# Designing a minibinder against epoxyqueuosine reductase

The target is bacterial epoxyqueuosine reductase.

Target sequence: MIDSIVIKRKAVELGVDLVGIADLRRVNGIPTEPKELLEPFTNAVVIAVAISPEVFEQIKDAPTPLYVHHYQIANNLLDSINLQLQREILREGFRALAIPASVTVDKVNWMGHISHKAMAKAAGLGWQGKSLLLVTPKYGPRVRLATLLTNAPLDPDPLQPNRCGKCNKCQLACPAAAIKGVSWDDHPQSREEALHFSRCVEKLTNDFAKRPEIGKNICGVCISVCPWGKRR

Starting binder: QSALERLADVLFVLGLELENLIEAIESQLDYMEEMREEAGGEDEDEIEAYNEEQEAAFLRYIKAQLKKIKRKVEEAYAELQ

This is the structural model for those sequences.
Amino acid sequence: MIDSIVIKRKAVELGVDLVGIADLRRVNGIPTEPKELLEPFTNAVVIAVAISPEVFEQIKDAPTPLYVHHYQIANNLLDSINLQLQREILREGFRALAIPASVTVDKVNWMGHISHKAMAKAAGLGWQGKSLLLVTPKYGPRVRLATLLTNAPLDPDPLQPNRCGKCNKCQLACPAAAIKGVSWDDHPQSREEALHFSRCVEKLTNDFAKRPEIGKNICGVCISVCPWGKRR
Amino acid sequence: QSALERLADVLFVLGLELENLIEAIESQLDYMEEMREEAGGEDEDEIEAYNEEQEAAFLRYIKAQLKKIKRKVEEAYAELQ
């Protein structure tokens, strides 16, 4: 028998730091590739792996090789765990599809198959902050996320309120000045409401990815300054 | 899966959920302290500061209650092992 308890227990045994269940009706209308991606499914299992706060202590105004490595390894762990959870659901006779943690399929709009951040919010793991990152209460934005779509009969988790409050640290620290500092109760109406996204993309592609020691479209500054991600 | 095995799985997951909630409250309390320290008392409304301290006190009380519940859940889980 497969249900939320079985899946959550298995995910924790496999090494996730957070797991939540989203009812896909909570994300009705989000962009997907392909557009019919969600049609066979009713729920999502969303998993998170936390990255050590010590990695972000190294980040001042630019990414580091240490963060590039931890970013990649965390995504690999998520993909491995997602595959194993997919197999458990398939064995029970349900449909399941593991969505890769970090794959861009729309290079024009910089989009994957789905927004893992939107799914994680819908799964109750956190809220989308002023930086548009998913912010978890336990780890702040220091998480990597992956989604597993399914039609298994799972129980959705309760949503988190937005807790950014008056803080603007991510806006002030952004090396691209891309974060507008706009607030919302639930979610922004668009990526452009939260960000001058082209500024972020230009900083990633024209600066950080061209640094030989980085070589990737990665940053981390808004993560490093978020008070919700500070070590306890 | 036997009924006892199912109950153990439920208690295990419940214990994890309680731990996450306790940690979330701790993060909220640390965030509130961080924002107060950075404000440095500049233009701080005495009524606002009083209300924020009352909220923090209530959160600490709730955290203590959740820790008691989590301990009981963990004890029950251990009895099933």
């Amino acid at each position: 028998m497969i249900d939320s308890i079985v899946i959550k227990r298995k995910a924790v045994e496999l090494g996730v730091d957070l797991v939540g269940i989203a009812d896909l009706r909570r994300v009705n209308g989000i962009p997907t590739e392909p557009k019919e991606l969600l049609e066979p499914f009713t729920n999502a299992v969303v998993i998170a792996v936390a990255i050590s706060p010590e990695v972000f202590e190294q980040i001042k105004d630019a990414p580091t090789p240490l963060y590039v490595h931890h970013y990649q390894i965390a995504n690999n762990l998520l993909d491995s765990i997602n595959l194993q959870l997919q197999r458990e659901i398939l064995r029970e006779g349900f449909r399941a599809l593991a969505i890769p943690a970090s794959v861009t399929v729309d290079k024009v709009n910089w989009m994957g198959h789905i927004s893992h951040k939107a799914m994680a919010k819908a799964a109750g793991l956190g809220w989308q902050g002023k930086s548009l990152l998913l912010v978890t209460p336990k780890y702040g934005p220091r998480v990597r996320l992956a989604t597993l779509l399914t039609n298994a009969p799972l129980d959705p988790d309760p949503l988190q309120p937005n807790r950014c409050g008056k803080c603007n640290k991510c806006q002030l620290a952004c090396p691209a000045a891309a974060i507008k500092g706009v607030s919302w109760d639930d979610h922004p109406q668009s990526r452009e409401e939260a960000l001058h996204f082209s500024r972020c993309v230009e900083k990633l592609t024209n600066d950080f990815a061209k640094r030989p020691e980085i070589g990737k479209n990665i940053c981390g500054v808004c993560i490093s300054v978020c008070p919700w991600g500070k070590r306890r | 899966q036997s009924a006892l095995e199912r109950l153990a799985d439920v208690l295990f997951v419940l214990g994890l959920e309680l731990e996450n909630l306790i940690e979330a409250i701790e993060s909220q309390l640390d965030y509130m302290e961080e924002m107060r320290e950075e404000a440095g008392g500049e233009d701080e409304d005495e009524i606002e500061a009083y209300n924020e301290e009352q909220e923090a006190a209530f959160l600490r009380y709730i955290k203590a209650q959740l820790k008691k519940i989590k301990r009981k859940v963990e004890e029950a889980y251990a009895e099933l092992q």

All structures and binding effects described here are computed predictions, not measurements.

## Polar and aromatic contacts along the first helix

The first variant is S27M. The binder's Ser27 rests against target Trp228 and hydrogen-bonds to the target's Arg232 and Pro137 backbone. Predicted affinity for the target worsens. No reliable bound structure emerges, but methionine cannot replace those hydrogen bonds, which may explain the loss. The starting design remains the baseline.

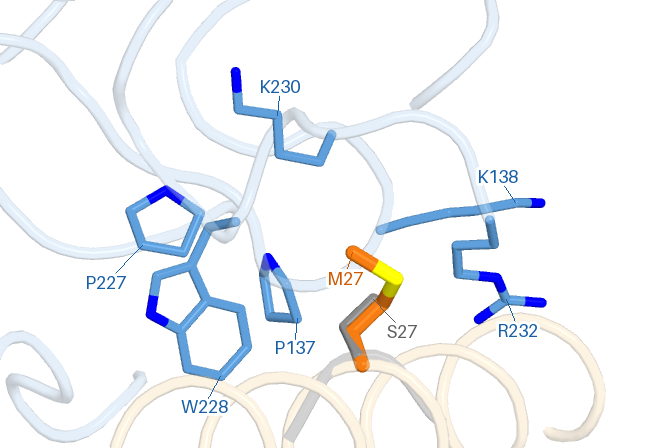
S27M, with the old side chain in gray, the new one in orange and target residues, including Pro137, Trp228 and Arg232, in blue. Here and below, any dashes link polar atoms that lie close in one sampled model; a bond that most other predictions lack is treated as absent in the text.

Next comes V13D+Q28F+Y31F. The binder's Val13 contacts target Ile5, Lys8 and Arg9, its Gln28 meets target Trp228, and its Tyr31 touches target Cys164, Pro227 and Trp228. Modelled binding deteriorates sharply versus the baseline. The binder cannot be placed with confidence; burying a charge beside target Ile5 is one possible cause.

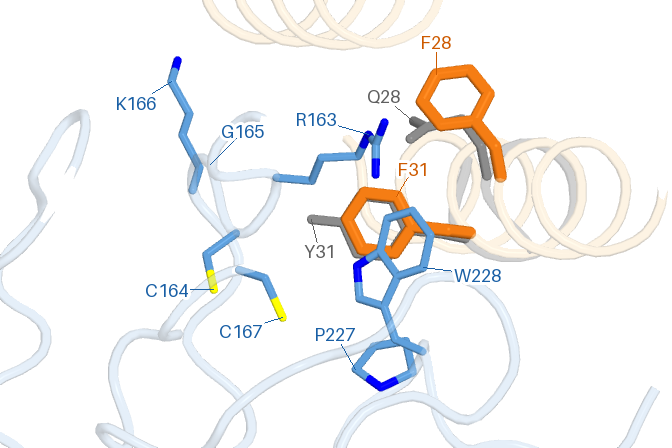
Y31F and Q28F near target Arg163, Cys164, Pro227 and Trp228.

R6E reverses the charge of binder Arg6, which forms a salt bridge with target Asp3 and leans on target Ile5. With this mutation, the complex is expected to form far less readily. The new geometry is uncertain, but glutamate probably turns attraction to that aspartate into repulsion.

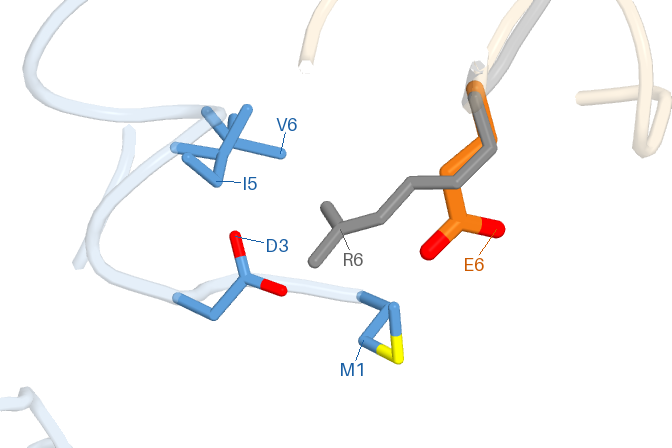
R6E, laid onto the earlier design's pose, beside target Asp3 and Ile5.

S27E+M35I alters binder Ser27, beside target Pro137, Trp228 and Arg232, and binder Met35, which touches target Cys167. The pair is predicted to destabilize the complex greatly. Without a dependable structure, the loss cannot be traced to either mutation.

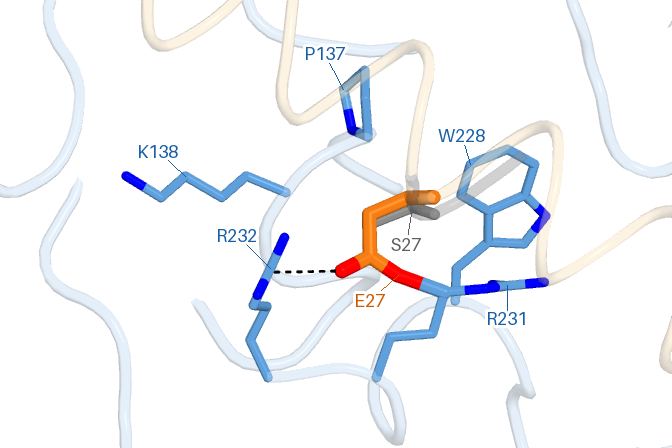
S27E among target Pro137, Trp228, Arg231 and Arg232.

Y31F now appears alone. Binder Tyr31 hydrogen-bonds to the backbone of target Cys164 and lies against target Pro227 and Trp228. Predicted affinity improves greatly, and this variant becomes the baseline. Phenylalanine gives up the hydrogen bond, keeps both packing partners and adds target Cys167. This largely nonpolar patch may not repay the cost of stripping water from a hydroxyl. The earlier triple variant therefore probably suffered from V13D, Q28F or both.

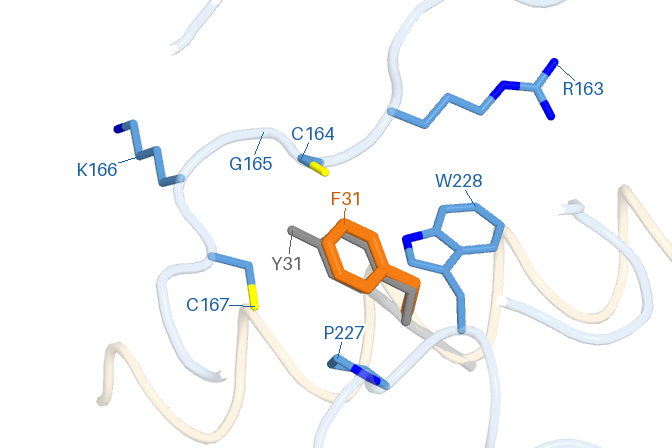
Y31F beside target Cys164, Cys167, Pro227 and Trp228.

## Acidic residues facing lysines and arginines

E23D shortens binder Glu23, which touches target Lys138 and pairs with target Arg231. Computed binding holds about steady versus the baseline, and the mutation is not kept. Aspartate pairs with target Lys138 instead and touches target Arg232, so one salt bridge seems to substitute for another.

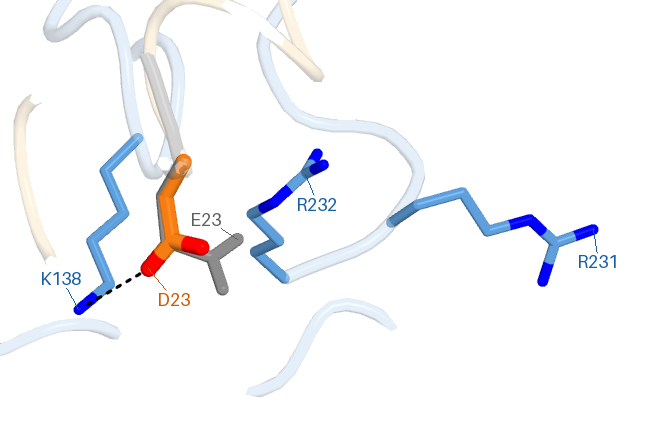
E23D with target Lys138, Arg231 and Arg232.

D30H+E34Q replaces two binder acids: Asp30, now paired with target Arg231, and Glu34, which pairs with target Lys169 and touches target Pro227. With both mutations, the complex is expected to form about as readily, so the baseline stays. Histidine meets target Arg232, glutamine grazes target Pro227 and Lys230, and binder Ser27 gains contacts with target Pro137 and Arg232. These may offset the lost salt bridges, which often contribute little when exposed to water.

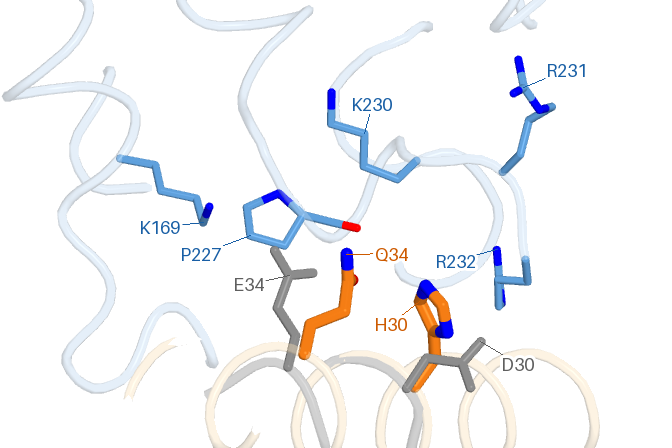
E34Q and D30H near target Lys169, Pro227, Arg231 and Arg232.

## Packing across both helices

In F12K+L16M+F31I, the binder gives up Phe12, against target Arg9 and Val12; Leu16, just reaching target Val12; and Phe31, against target Cys167, Pro227 and Trp228. The combination strongly destabilizes the modelled complex. Methionine contacts target Val12, but lysine loses it, isoleucine misses target Cys167, and binder Glu34 leaves target Pro227. Removing two broad rings plausibly thins the packing, though their effects are not separated.

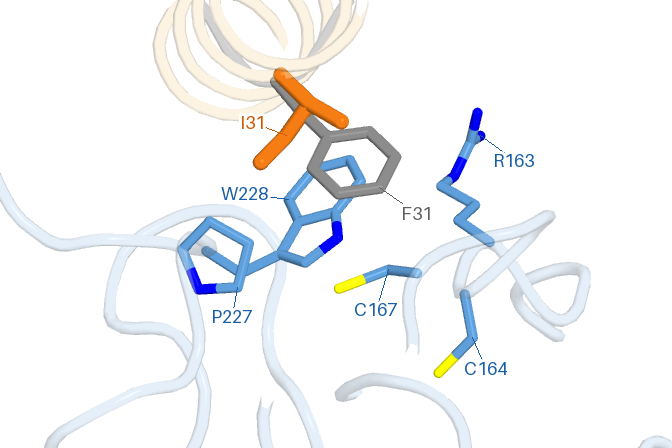
F31I beside target Cys167, Pro227 and Trp228.

K68M changes binder Lys68, a second-helix residue with no lasting target contact. Predicted affinity worsens. Methionine reaches target Pro158, while binder Tyr50 and Ala57 pick up target Gly165 and Pro161. However, binder Gln28, Glu34 and Tyr77 lose their respective contacts with target Trp228, Pro227 and Arg9. Engaging this part of the second helix may come at the expense of more useful interactions.

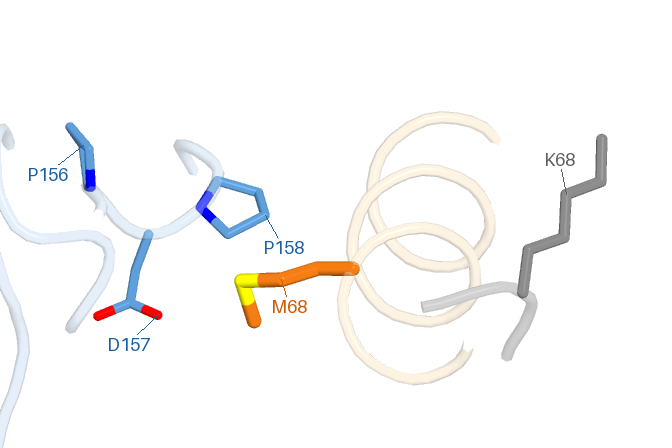
K68M, with the old binder laid onto the new pose, near target Pro156, Asp157 and Pro158.

R6E+F12Y+E34D alters binder Arg6 (on target Asp3 and Ile5), Phe12 (on target Arg9 and Val12) and Glu34 (on target Lys169 and Pro227). Computed binding falls far below the baseline. The new glutamate finds no stable partner, tyrosine keeps only target Arg9, and aspartate merely brushes target Pro227. Given its earlier effect alone, R6E could explain much of this.

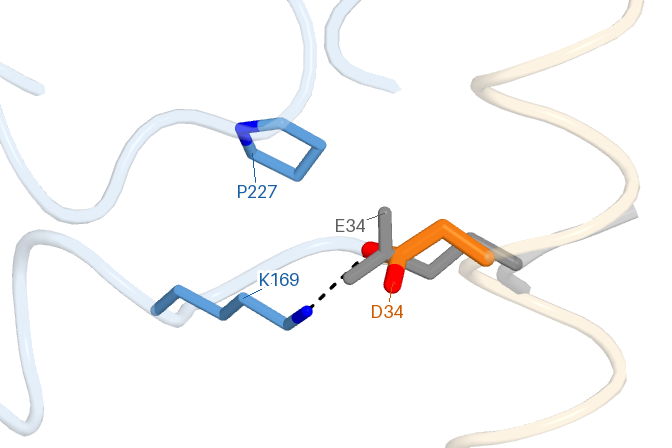
E34D with target Lys169 and Pro227.

R6W+E19W puts tryptophans in place of binder Arg6, the partner of target Asp3 and Ile5, and binder Glu19, which skims target Lys138. If the binder takes both, the complex is predicted to form much less readily. Neither ring settles on the target, and the binder shifts. Its second helix gains contacts around target Pro161, Gly165 and Lys166, while the contacts lost with K68M disappear again. One or both rings may be too bulky for the original fit.

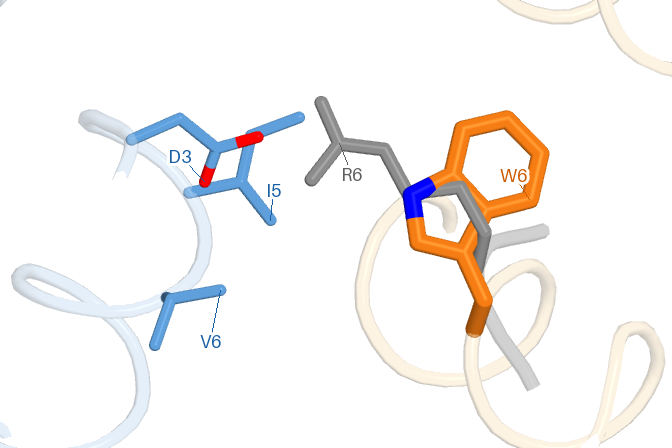
R6W beside target Asp3, Ile5 and Val6.

## The target's Pro137 loop and its neighbours

S27N+E38D changes binder Ser27, which hydrogen-bonds to the target's Pro137 backbone and touches its Trp228, and binder Glu38, which pairs with target Lys169. The result is a predicted stabilization of the complex, and both mutations enter the baseline. Asparagine hydrogen-bonds to the backbones of target Pro137 and Trp228 and also touches target Arg231, while aspartate preserves the salt bridge. A compact amide may suit these backbone groups better than the longer methionine or glutamate, although S27N is not tested alone.

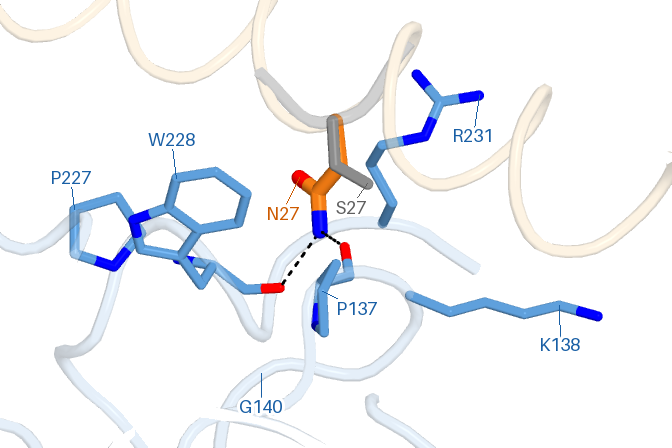
S27N among target Pro137, Lys138, Trp228 and Arg231.

E23D returns on this baseline, where binder Glu23 touches target Lys138 and pairs with target Arg231 and Arg232. Predicted affinity is roughly maintained, and the baseline is unchanged. Aspartate pairs with target Lys138 and Arg232, and binder Glu26 also gains a salt bridge to the latter. This basic cluster apparently accommodates either acid.

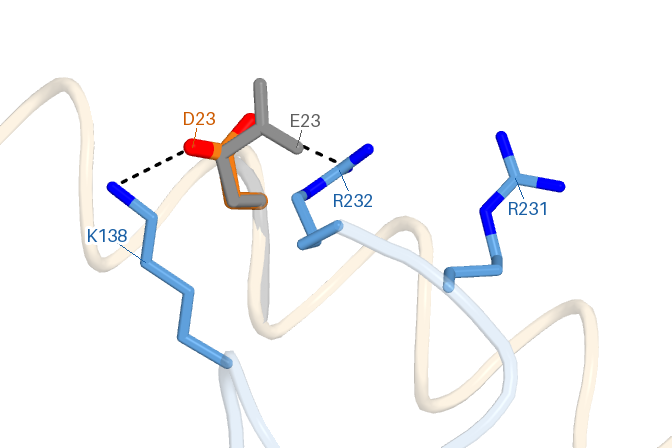
E23D facing target Lys138, Arg231 and Arg232.

## The target's N-terminal helix and Trp228 patch

V13D+Q28W+Y77E replaces binder Val13 (against target Ile5, Lys8 and Arg9), Gln28 (against target Trp228) and Tyr77 (hydrogen-bonded to target Arg9). Modelled binding deteriorates severely versus the baseline, leaving no trustworthy structure to inspect. Both variants containing V13D fare badly, which suggests a need for a nonpolar side chain there, but both also put an aromatic ring at binder position 28.

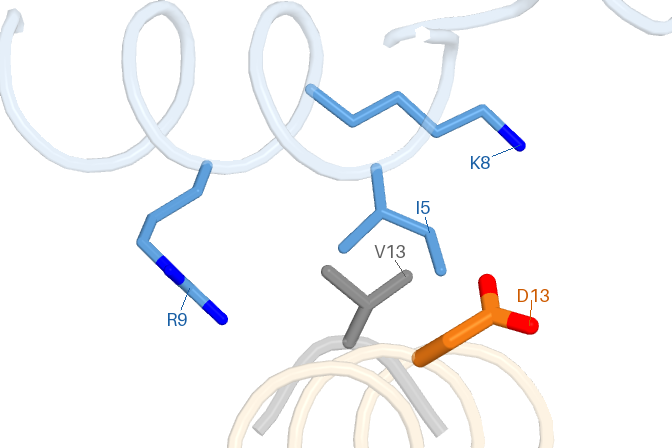
V13D beside target Ile5, Lys8 and Arg9.

N27S+F31Y restores two starting residues. Binder Asn27 currently links the backbones of target Pro137 and Trp228, and binder Phe31 contacts target Cys164, Cys167, Pro227 and Trp228. After this reversion, the complex is expected to form far less readily. Serine loses the hydrogen bond to target Trp228, tyrosine again trades target Cys167 for a backbone hydrogen bond, and binder Val13 leaves target Arg9. This supports the earlier reading of both positions.

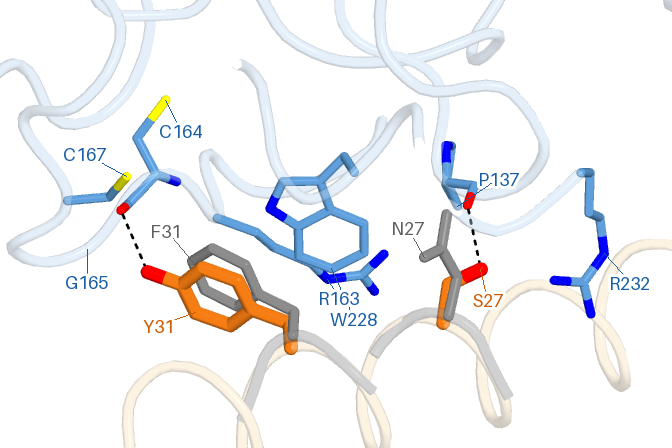
F31Y and N27S near target Pro137, Cys164, Cys167 and Trp228.

R6Y+E23D+E44A changes binder Arg6 (on target Asp3 and Ile5), Glu23 (on target Lys138, Arg231 and Arg232) and Glu44, a loop residue with no persistent target contact. Together they are predicted to stabilize the complex, and all three are kept. Tyrosine spreads over target Met1, Asp3, Ile5 and Val6 and hydrogen-bonds to that aspartate. Binder Asp23 and Glu26 pair as they did with E23D alone, binder Gln28 gains a hydrogen bond to target Arg163, and the alanine makes no lasting contact. Since E23D alone is neutral, the tyrosine's broader packing is a plausible cause, but a contribution from E44A cannot be excluded.

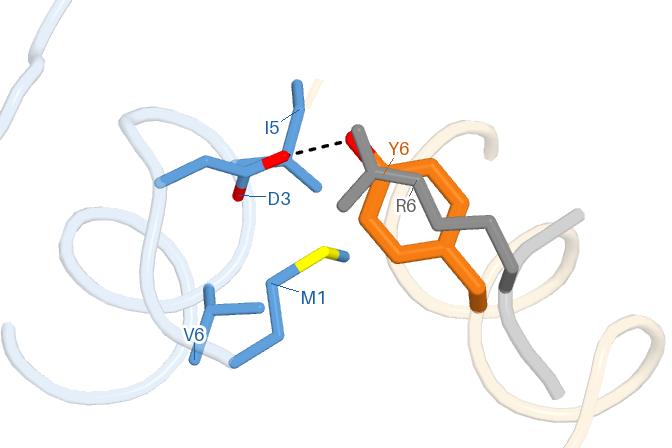
R6Y with target Met1, Asp3, Ile5 and Val6.

## The whole interface

The best design carries R6Y+E23D+S27N+Y31F+E38D+E44A and is predicted to bind far better than the start.

Final sequence: QSALEYLADVLFVLGLELENLIDAIENQLDFMEEMREDAGGEDADEIEAYNEEQEAAFLRYIKAQLKKIKRKVEEAYAELQ

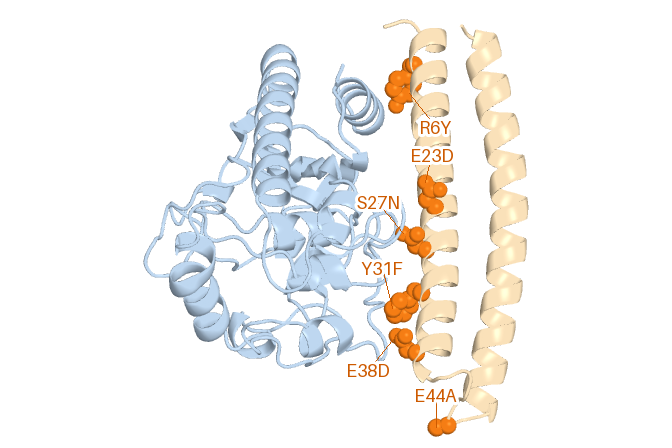
The final complex, with the target in pale blue, the binder in pale orange and side chains that differ from the start as orange spheres.

The predictions favor an interface carried by the binder's first helix. The clearest preference is phenylalanine at position 31, against target Cys167, Pro227 and Trp228. Combined mutations suggest a compact amide at 27 to hydrogen-bond with the target's backbone, and tyrosine at 6 to pack against its N-terminus while bonding to target Asp3. They also point, less directly, to keeping nonpolar Phe12 and Val13 on the binder.

The binder's acidic positions look more tolerant: either acid serves at 23, and the charges at 30 and 34 can be replaced together with little predicted change. The predictions disfavor glutamate at 6, methionine at 27 or 68, and tyrosine at 31. Tryptophan at 6, aspartate at 13, glutamate at 27, aromatic rings at 28 and isoleucine at 31 are also suspect, though each appears only alongside other mutations.